Designing a minibinder against a C40 family peptidase

A tyrosine in a loop of the target, a C40 family peptidase from Actinomycetes, is the landmark of this site: several side chains of a 66-residue helical binder gather around it. Every structure and outcome here comes from computer prediction, and none has been measured in an experiment.

Target sequence: MRENKVRDSLSVAKNQKGDPYVYGAAGPNRFDCSGLTQFSYGRAGLYLPRTSDAQYRYVRHIDKSNIRRGDLMFFLNSGGVYHVGIFVGRNNGDAYILHASRPGTVVHRERVWTSQWRAGTLRRR

Starting binder: MSDARRAEIRRLKQLIVELGRKLDKLEAAFEEAEPEEDRRFLERMIRDNREAKAKLERRLRRVEAQ

Predicted complex (target, then binder):
């Protein structure tokens, strides 16, 4: 089922914790932000396009209150999407993201630093 | 110049252009950001991506000089 594949995508992404950020990379052992999401979803049998802008256009947009573990978090400004990661849940009201954030870091989980993001999903309605 | 070397030069040039565009988006996001946590996060992204771009530029110069 589609819901299982989205949960499985998160499981694949969790297995990548510790892998280095490399701009332009999409796996199997190095990732940029949209490369991690594309790889993780692809390994679970779900298509995502390569770039964060294209991923944002591709997925169904949902209210932030409806985001579920494995769905995508998009960070954007007036110029477009600059970052994407995978929602991993809430703790004490704080949203958490699993992502490849920037050069010199590794795939990791952290508290989301902003409320300025949009939710997207490949789950069916 | 060999085909492999030409391909590497093309790949590096493309990555540098794309990373420059990413930096433009990050800098615009920084200018729009209001909370201090957002600005600090974006500052780290900008700094580390600038360094990564500089490394690619140095590699390109080395490959071009061979």
């Amino acid at each position: 089922m589609r819901e299982n594949k989205v949960r499985d995508s998160l499981s694949v992404a969790k297995n990548q914790k510790g892998d280095p950020y490399v701009y332009g990379a999409a796996g199997p052992n190095r990732f940029d932000c949209s490369g991690l999401t594309q790889f993780s979803y692809g390994r679970a049998g779900l298509y995502l396009p390569r770039t964060s802008d294209a991923q944002y256009r591709y997925v169904r947009h949902i209210d932030k209150s409806n985001i579920r573990r494995g769905d995508l978090m998009f960070f954007l400004n007036s110029g477009g999407v600059y970052h994407v990661g995978i929602f991993v849940g809430r703790n004490n009201g704080d949203a958490y993201i699993l992502h490849a954030s920037r050069p010199g870091t590794v795939v990791h989980r952290e508290r989301v630093w902003t409320s300025q993001w949009r939710a997207g999903t490949l789950r069916r309605r | 110049m060999s085909d492999a070397r030409r391909a590497e030069i093309r790949r590096l040039k493309q990555l540098i252009v794309e990373l420059g565009r990413k930096l433009d988006k990050l800098e615009a996001a920084f200018e729009e950001a209001e909370p201090e946590e957002d600005r600090r996060f974006l500052e780290r992204m900008i700094r580390d991506n600038r360094e990564a771009k500089a490394k690619l530029e140095r590699r390109l110069r080395r490959v071009e000089a061979q």

That tyrosine is the target's Tyr23, and it meets binder helix 1, which continues past the target's Asn77 and Tyr82. Helix 2 runs along the target's Arg102, Pro103 and Trp113. All substitutions are in the binder. Each mutant is made from and compared with the reference, the best design so far, beginning with the starting binder.

1. What does Glu18Val + Met45Asp do, with one substitution in each helix? Result: The pair is predicted to be very harmful. In the reference, Glu18 rests against the target's Tyr23, and Met45 against its His83 and Arg102. The mutant cannot be placed reliably, so its contacts are unknown. Replacing a long, nonpolar methionine with a short, charged aspartate may be costly, but Val18 could also be responsible.

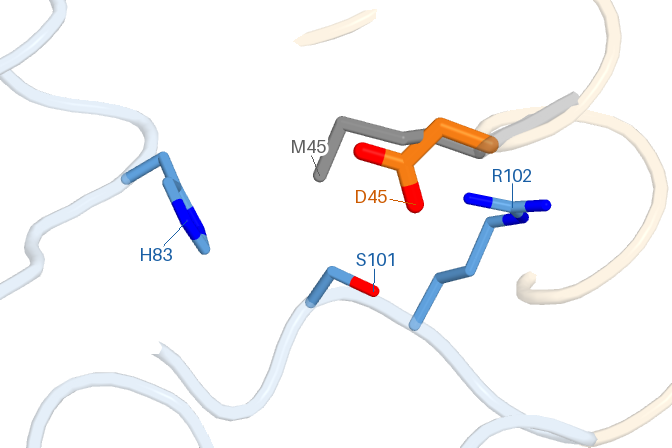
Met45Asp near the target's His83 and Arg102, with the old side chain in gray, the new one in orange and target residues in blue. Throughout, dashed lines are the polar contacts of just the one model drawn; the text follows the consensus of the predictions, so the two can differ.

2. How does Asn49Trp fare in helix 2? Result: It is predicted to be severely harmful. Asn49 lies against the target's Pro103, while the mutant has no dependable binding position. Tryptophan often stacks well with proline, but here there may be too little room for it.

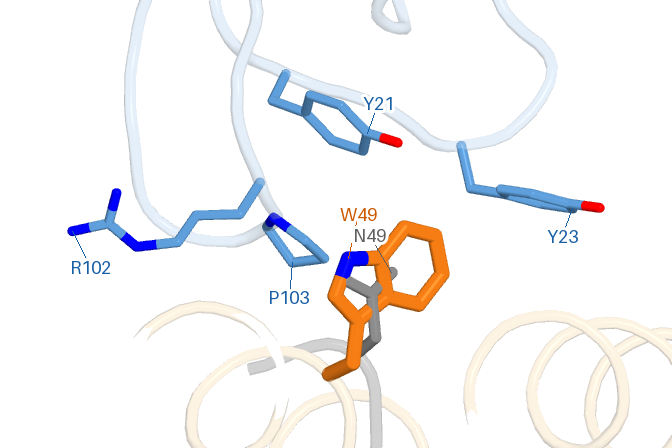
Asn49Trp with the target's Tyr21, Tyr23, Arg102 and Pro103.

3. What follows from Phe41Trp + Asp48Leu, both in helix 2? Result: This combination is predicted to be harmful. Trp41 keeps the phenylalanine's contact with the target's Trp113 and also reaches its His83. Leu48 still touches the target's Arg102 and Pro103, but cannot form the aspartate's salt bridge to Arg102. The lost charge pair or the bulkier ring could each explain the decline.

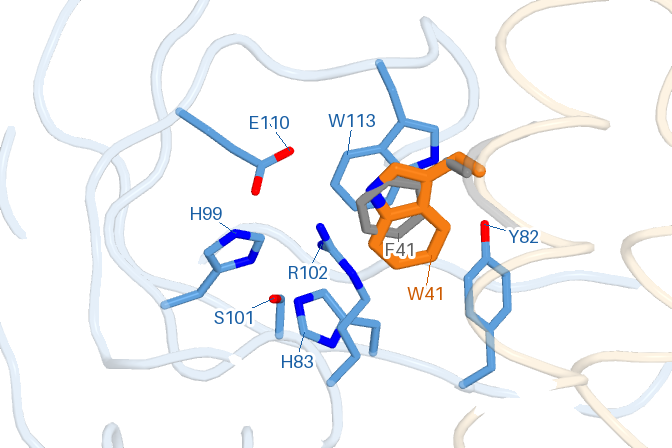
Phe41Trp with the target's His83, Arg102, Glu110 and Trp113.

4. What is the effect of Glu32Gln + Asn49Ile, in helices 1 and 2? Result: Together they are predicted to be highly harmful. Glu32 touches the target's Asn77 and hydrogen bonds to its Ser78, and Asn49 meets its Pro103. The mutant's placement is too uncertain to compare. A dislike of bulky nonpolar groups at position 49 would fit mutant 2 as well, though the loss of charge at 32 may matter.

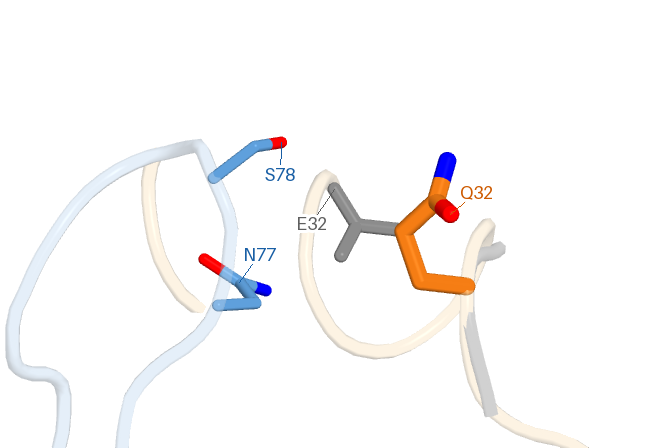
Glu32Gln with the target's Asn77 and Ser78.

5. What happens with Phe41Leu + Met45Ala, a turn apart in helix 2? Result: The double change is predicted to be very harmful. Phe41 leans on the target's Trp113, and Met45 on its His83 and Arg102. No trustworthy arrangement emerges for the mutant. Shrinking both neighbors may leave a hollow at the interface, but their shares cannot be separated.

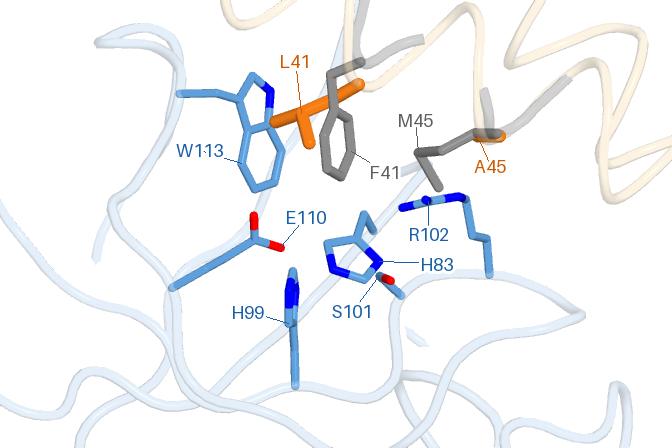
Phe41Leu + Met45Ala, overlaid on the reference pose, with the target's His83, Arg102 and Trp113.

6. How does Leu15Asp affect the design in helix 1? Result: On its own, it is predicted to be strongly harmful. Leu15 sits against the target's Tyr23, whereas Asp15 makes no lasting contact with the target. An aromatic ring is probably better served by leucine's hydrocarbon than by a short carboxylate that prefers water.

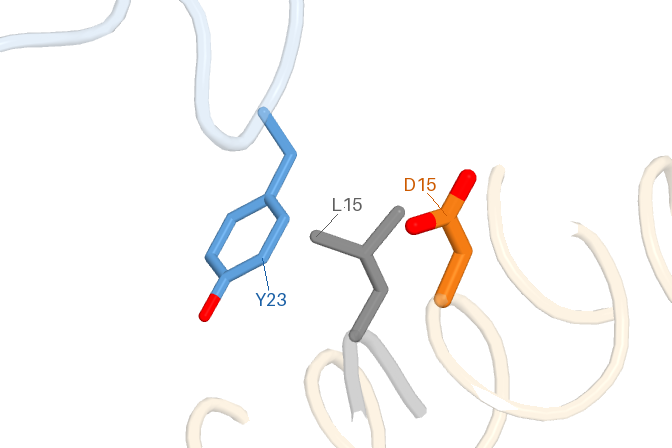
Leu15Asp with the target's Tyr23.

7. What comes of Lys25Tyr + Ala29Glu in helix 1? Result: This mutant is predicted to be severely harmful. Lys25 forms a salt bridge with the target's Asp53 and hydrogen bonds with its Asn77 and Val81, both involving backbone atoms. Ala29 nestles against the target's Asn77 and Tyr82. The mutant's binding position is unresolved, but tyrosine cannot supply the positive charge, and glutamate may crowd the alanine's place.

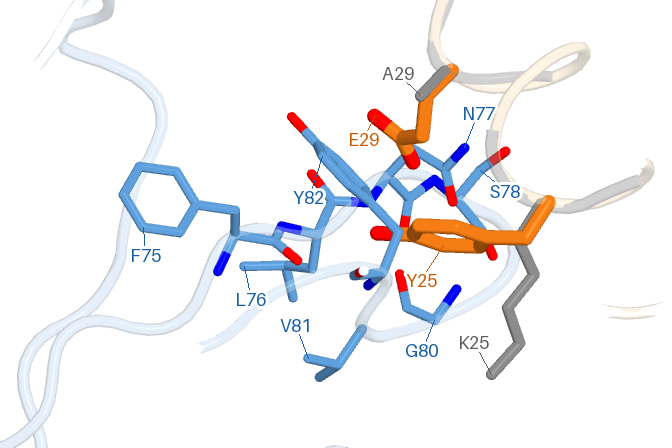
Lys25Tyr + Ala29Glu, overlaid on the reference pose, with the target's Asn77, Val81 and Tyr82.

8. What does Glu18Ile + Glu32Arg do in helix 1? Result: The pair is predicted to be very harmful. Ile18 touches the target's Tyr23, as Glu18 does. Arg32 retains hydrogen bonding to the target's Ser78, but loses the bond to that residue's backbone and the contact with Asn77. These modest differences do not fully explain so large a drop, for which either substitution could be responsible.

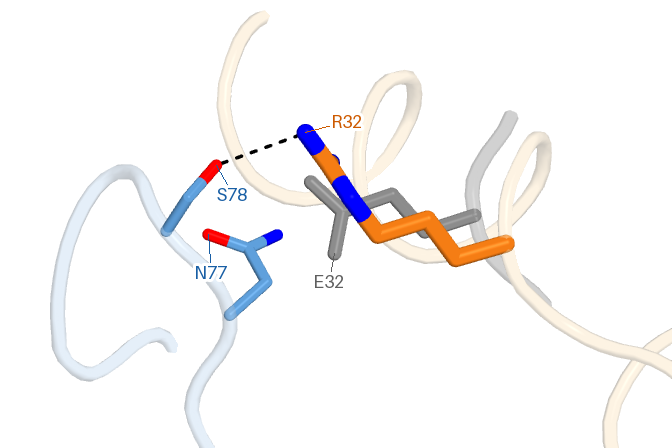
Glu32Arg with the target's Asn77 and Ser78.

9. How does Phe41Gln fare in helix 2? Result: It is predicted to be very helpful, and this mutant becomes the reference. Gln41 preserves the contact with the target's Trp113 and adds a hydrogen bond to its Glu110. Elsewhere, binder Lys25 settles against the target's Gly79 and Gly80, while Glu37 trades a salt bridge with the target's Arg111 for a hydrogen bond to its Thr114. A slender polar side chain may suit this partly charged patch better than a nonpolar one.

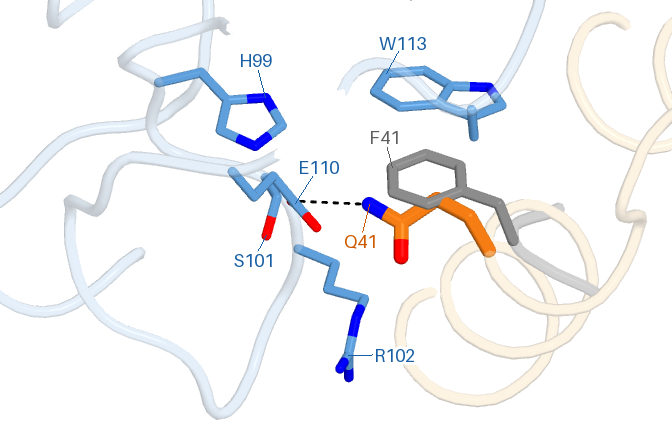
Phe41Gln with the target's Arg102, Glu110 and Trp113.

10. What follows from Ala52Thr in helix 2? Result: The substitution is predicted to be harmful. Ala52 fits against the target's Pro103, while Thr52 only grazes that proline and the target's Tyr23. Binder Glu18 also loses its close contact with Tyr23. The branched threonine may disturb the fit where the two target loops approach each other.

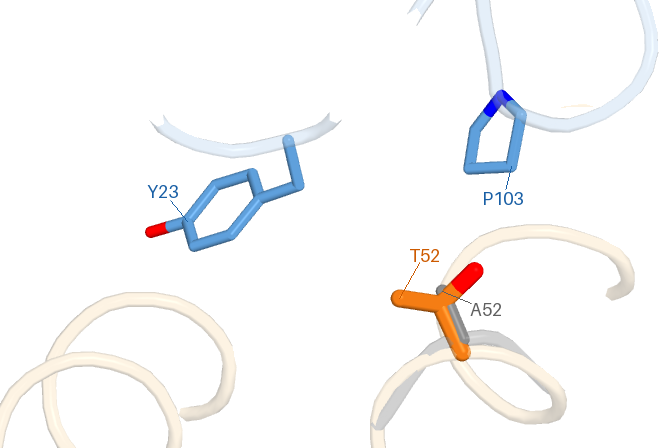
Ala52Thr with the target's Tyr23 and Pro103.

11. What is the effect of Glu37Arg + Arg44Leu in helix 2? Result: The combination is predicted to be harmless, with no real gain, so the reference stays. Arg37 gives up the glutamate's hydrogen bonds to the target's Thr114 and Ser115, though binder Asp38 now bonds to Thr114. Leu44 still touches the target's Arg102 and removes a close pairing of positive charges. Gln41 loses its bond to the target's Glu110. Gains and losses may cancel, or these contacts may matter little.

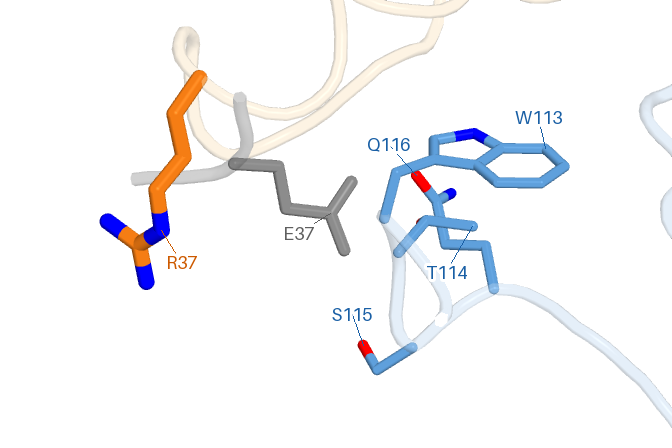
Glu37Arg with the target's Trp113, Thr114, Ser115 and Gln116.

12. What happens with Lys25Gln + Ala29Gln in helix 1? Result: These substitutions are predicted to be highly harmful. Gln25 still hydrogen bonds to the target's Asn77 and Val81 and adds a bond to its Gly79, but the salt bridge to Asp53 is gone. Gln29 touches the target's Asn77 and Tyr82, as alanine does. Like mutant 7, this one both removes the charge at 25 and enlarges 29, so either could be the cause.

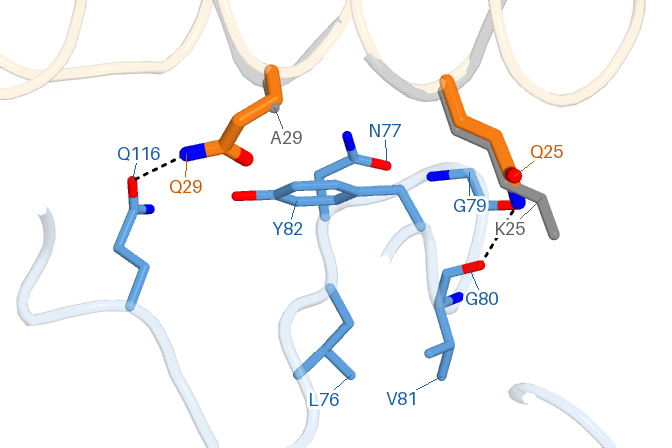
Lys25Gln + Ala29Gln with the target's Asn77, Gly79, Val81 and Tyr82.

13. What comes of Glu18Ser + Asp38Glu, in helices 1 and 2? Result: The pair is predicted to be helpful, and both join Gln41 in the new reference. Ser18 keeps a backbone hydrogen bond with the target's Tyr23 and replaces the glutamate's packing with further hydrogen bonding. Asp38 only brushes the target's Trp113, whereas the longer Glu38 lies against its Thr114 and bonds to it. Binder Glu37 shifts from Thr114 back to the target's Arg111. Both substitutions add polar contacts, so neither earns sole credit.

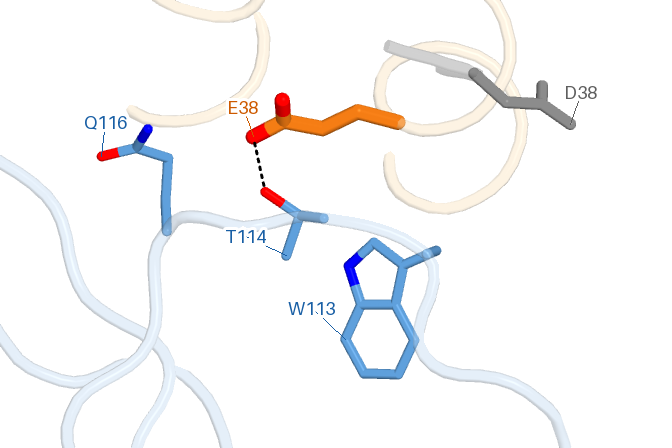
Asp38Glu with the target's Trp113, Thr114 and Gln116.

14. How does Ala52Ser affect the design in helix 2? Result: It is predicted to be harmless but no better, and Ala52 stays. Serine touches the target's Pro103 just as alanine does. Set beside Thr52, this suggests that the position accepts a hydroxyl provided the side chain is small and unbranched.

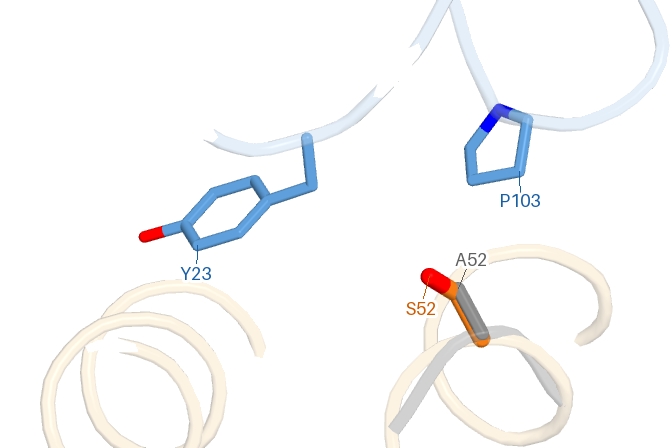
Ala52Ser with the target's Tyr23 and Pro103.

15. What does Leu15Arg + Leu19Met do in helix 1? Result: This pairing is predicted to be harmful. Both new side chains still touch the target's Tyr23, but position 19 loses its backbone hydrogen bond to it. A new bond from binder Lys22 to the target's Tyr21 does not make up the difference. These flexible side chains may cradle the ring less well than the leucines, though neither is isolated here.

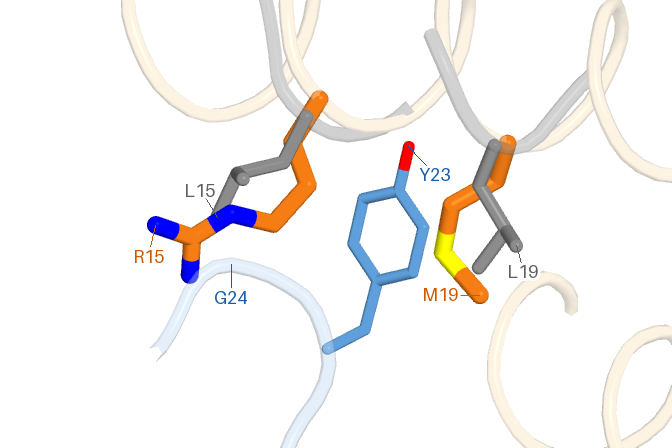
Leu15Arg + Leu19Met with the target's Tyr23 and Gly24.

16. How does Met45Ile fare in helix 2? Result: The change is predicted to be harmful. Met45 spans the target's His83, Arg102 and Trp113, while Ile45 keeps the arginine and tryptophan but misses the histidine. Since both side chains are nonpolar, methionine's unbranched reach is the likely advantage. That also fits the mutants carrying the shorter Asp45 and Ala45.

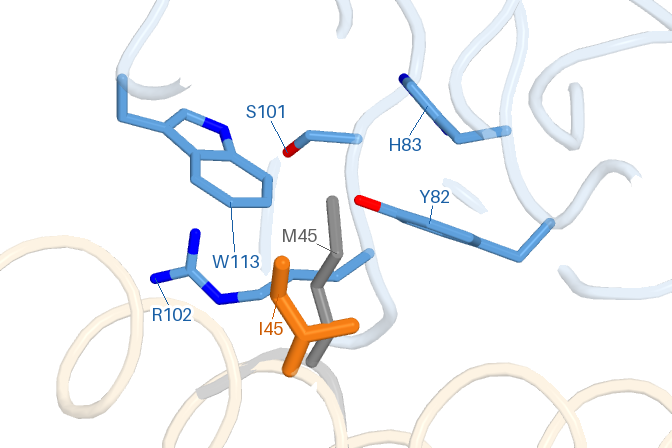
Met45Ile with the target's His83, Arg102 and Trp113.

17. What follows from Leu19Tyr in helix 1? Result: It is predicted to be strongly harmful. Tyr19 still touches the target's Tyr23, but the leucine's backbone hydrogen bond disappears, as does the bond that Ser18 added. The larger ring probably shifts Tyr23 away from its polar partners. Met19 also loses the backbone bond, suggesting that leucine's shape matters.

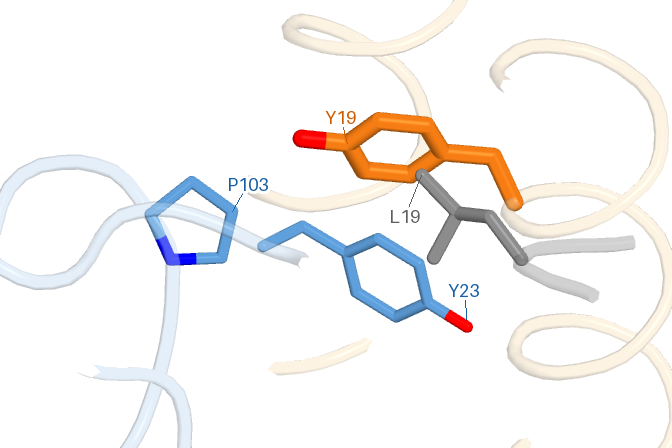
Leu19Tyr with the target's Tyr23 and Pro103.

The best design overall is mutant 13, which carries Glu18Ser + Asp38Glu + Phe41Gln. It is predicted to be a large improvement on the start, and its interface is modelled with confidence.

Final binder: MSDARRAEIRRLKQLIVSLGRKLDKLEAAFEEAEPEEERRQLERMIRDNREAKAKLERRLRRVEAQ

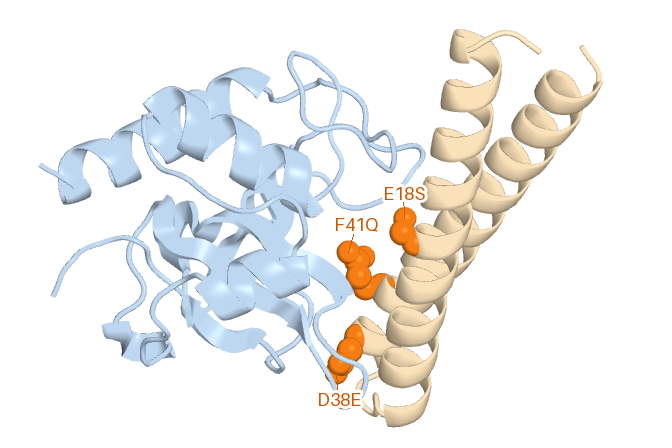
The final complex, with the target in pale blue, the binder in pale orange and the side chains that differ from the start as orange spheres.

Around the target's Tyr23, the predictions favor leucines at binder positions 15 and 19, with a small hydrogen-bonding serine at 18. Farther along helix 1, they favor Lys25 paired with the target's Asp53, a small Ala29 beside its Asn77 and Tyr82, and Glu32 bonding to its Ser78. The evidence for 18, 25, 29 and 32 comes only from double mutants.

In helix 2, the clearest predicted gain is glutamine at 41, beside the target's Trp113. Its bond to the target's Glu110 is absent from the final model, so that bond may not be the whole reason. The predictions also favor a long Met45 reaching the target's His83, with Asn49 and alanine or serine at 52 against its Pro103. With less certainty, they favor Glu38 at the target's Thr114 and Asp48 paired with its Arg102. Positions 37 and 44 appear tolerant, at least when changed together.

The predictions argue against aspartate at 15, large aromatic rings at 19 or 49, shorter side chains at 45 and a branched threonine at 52. More tentatively, they discourage removing the charge at 25 or 48.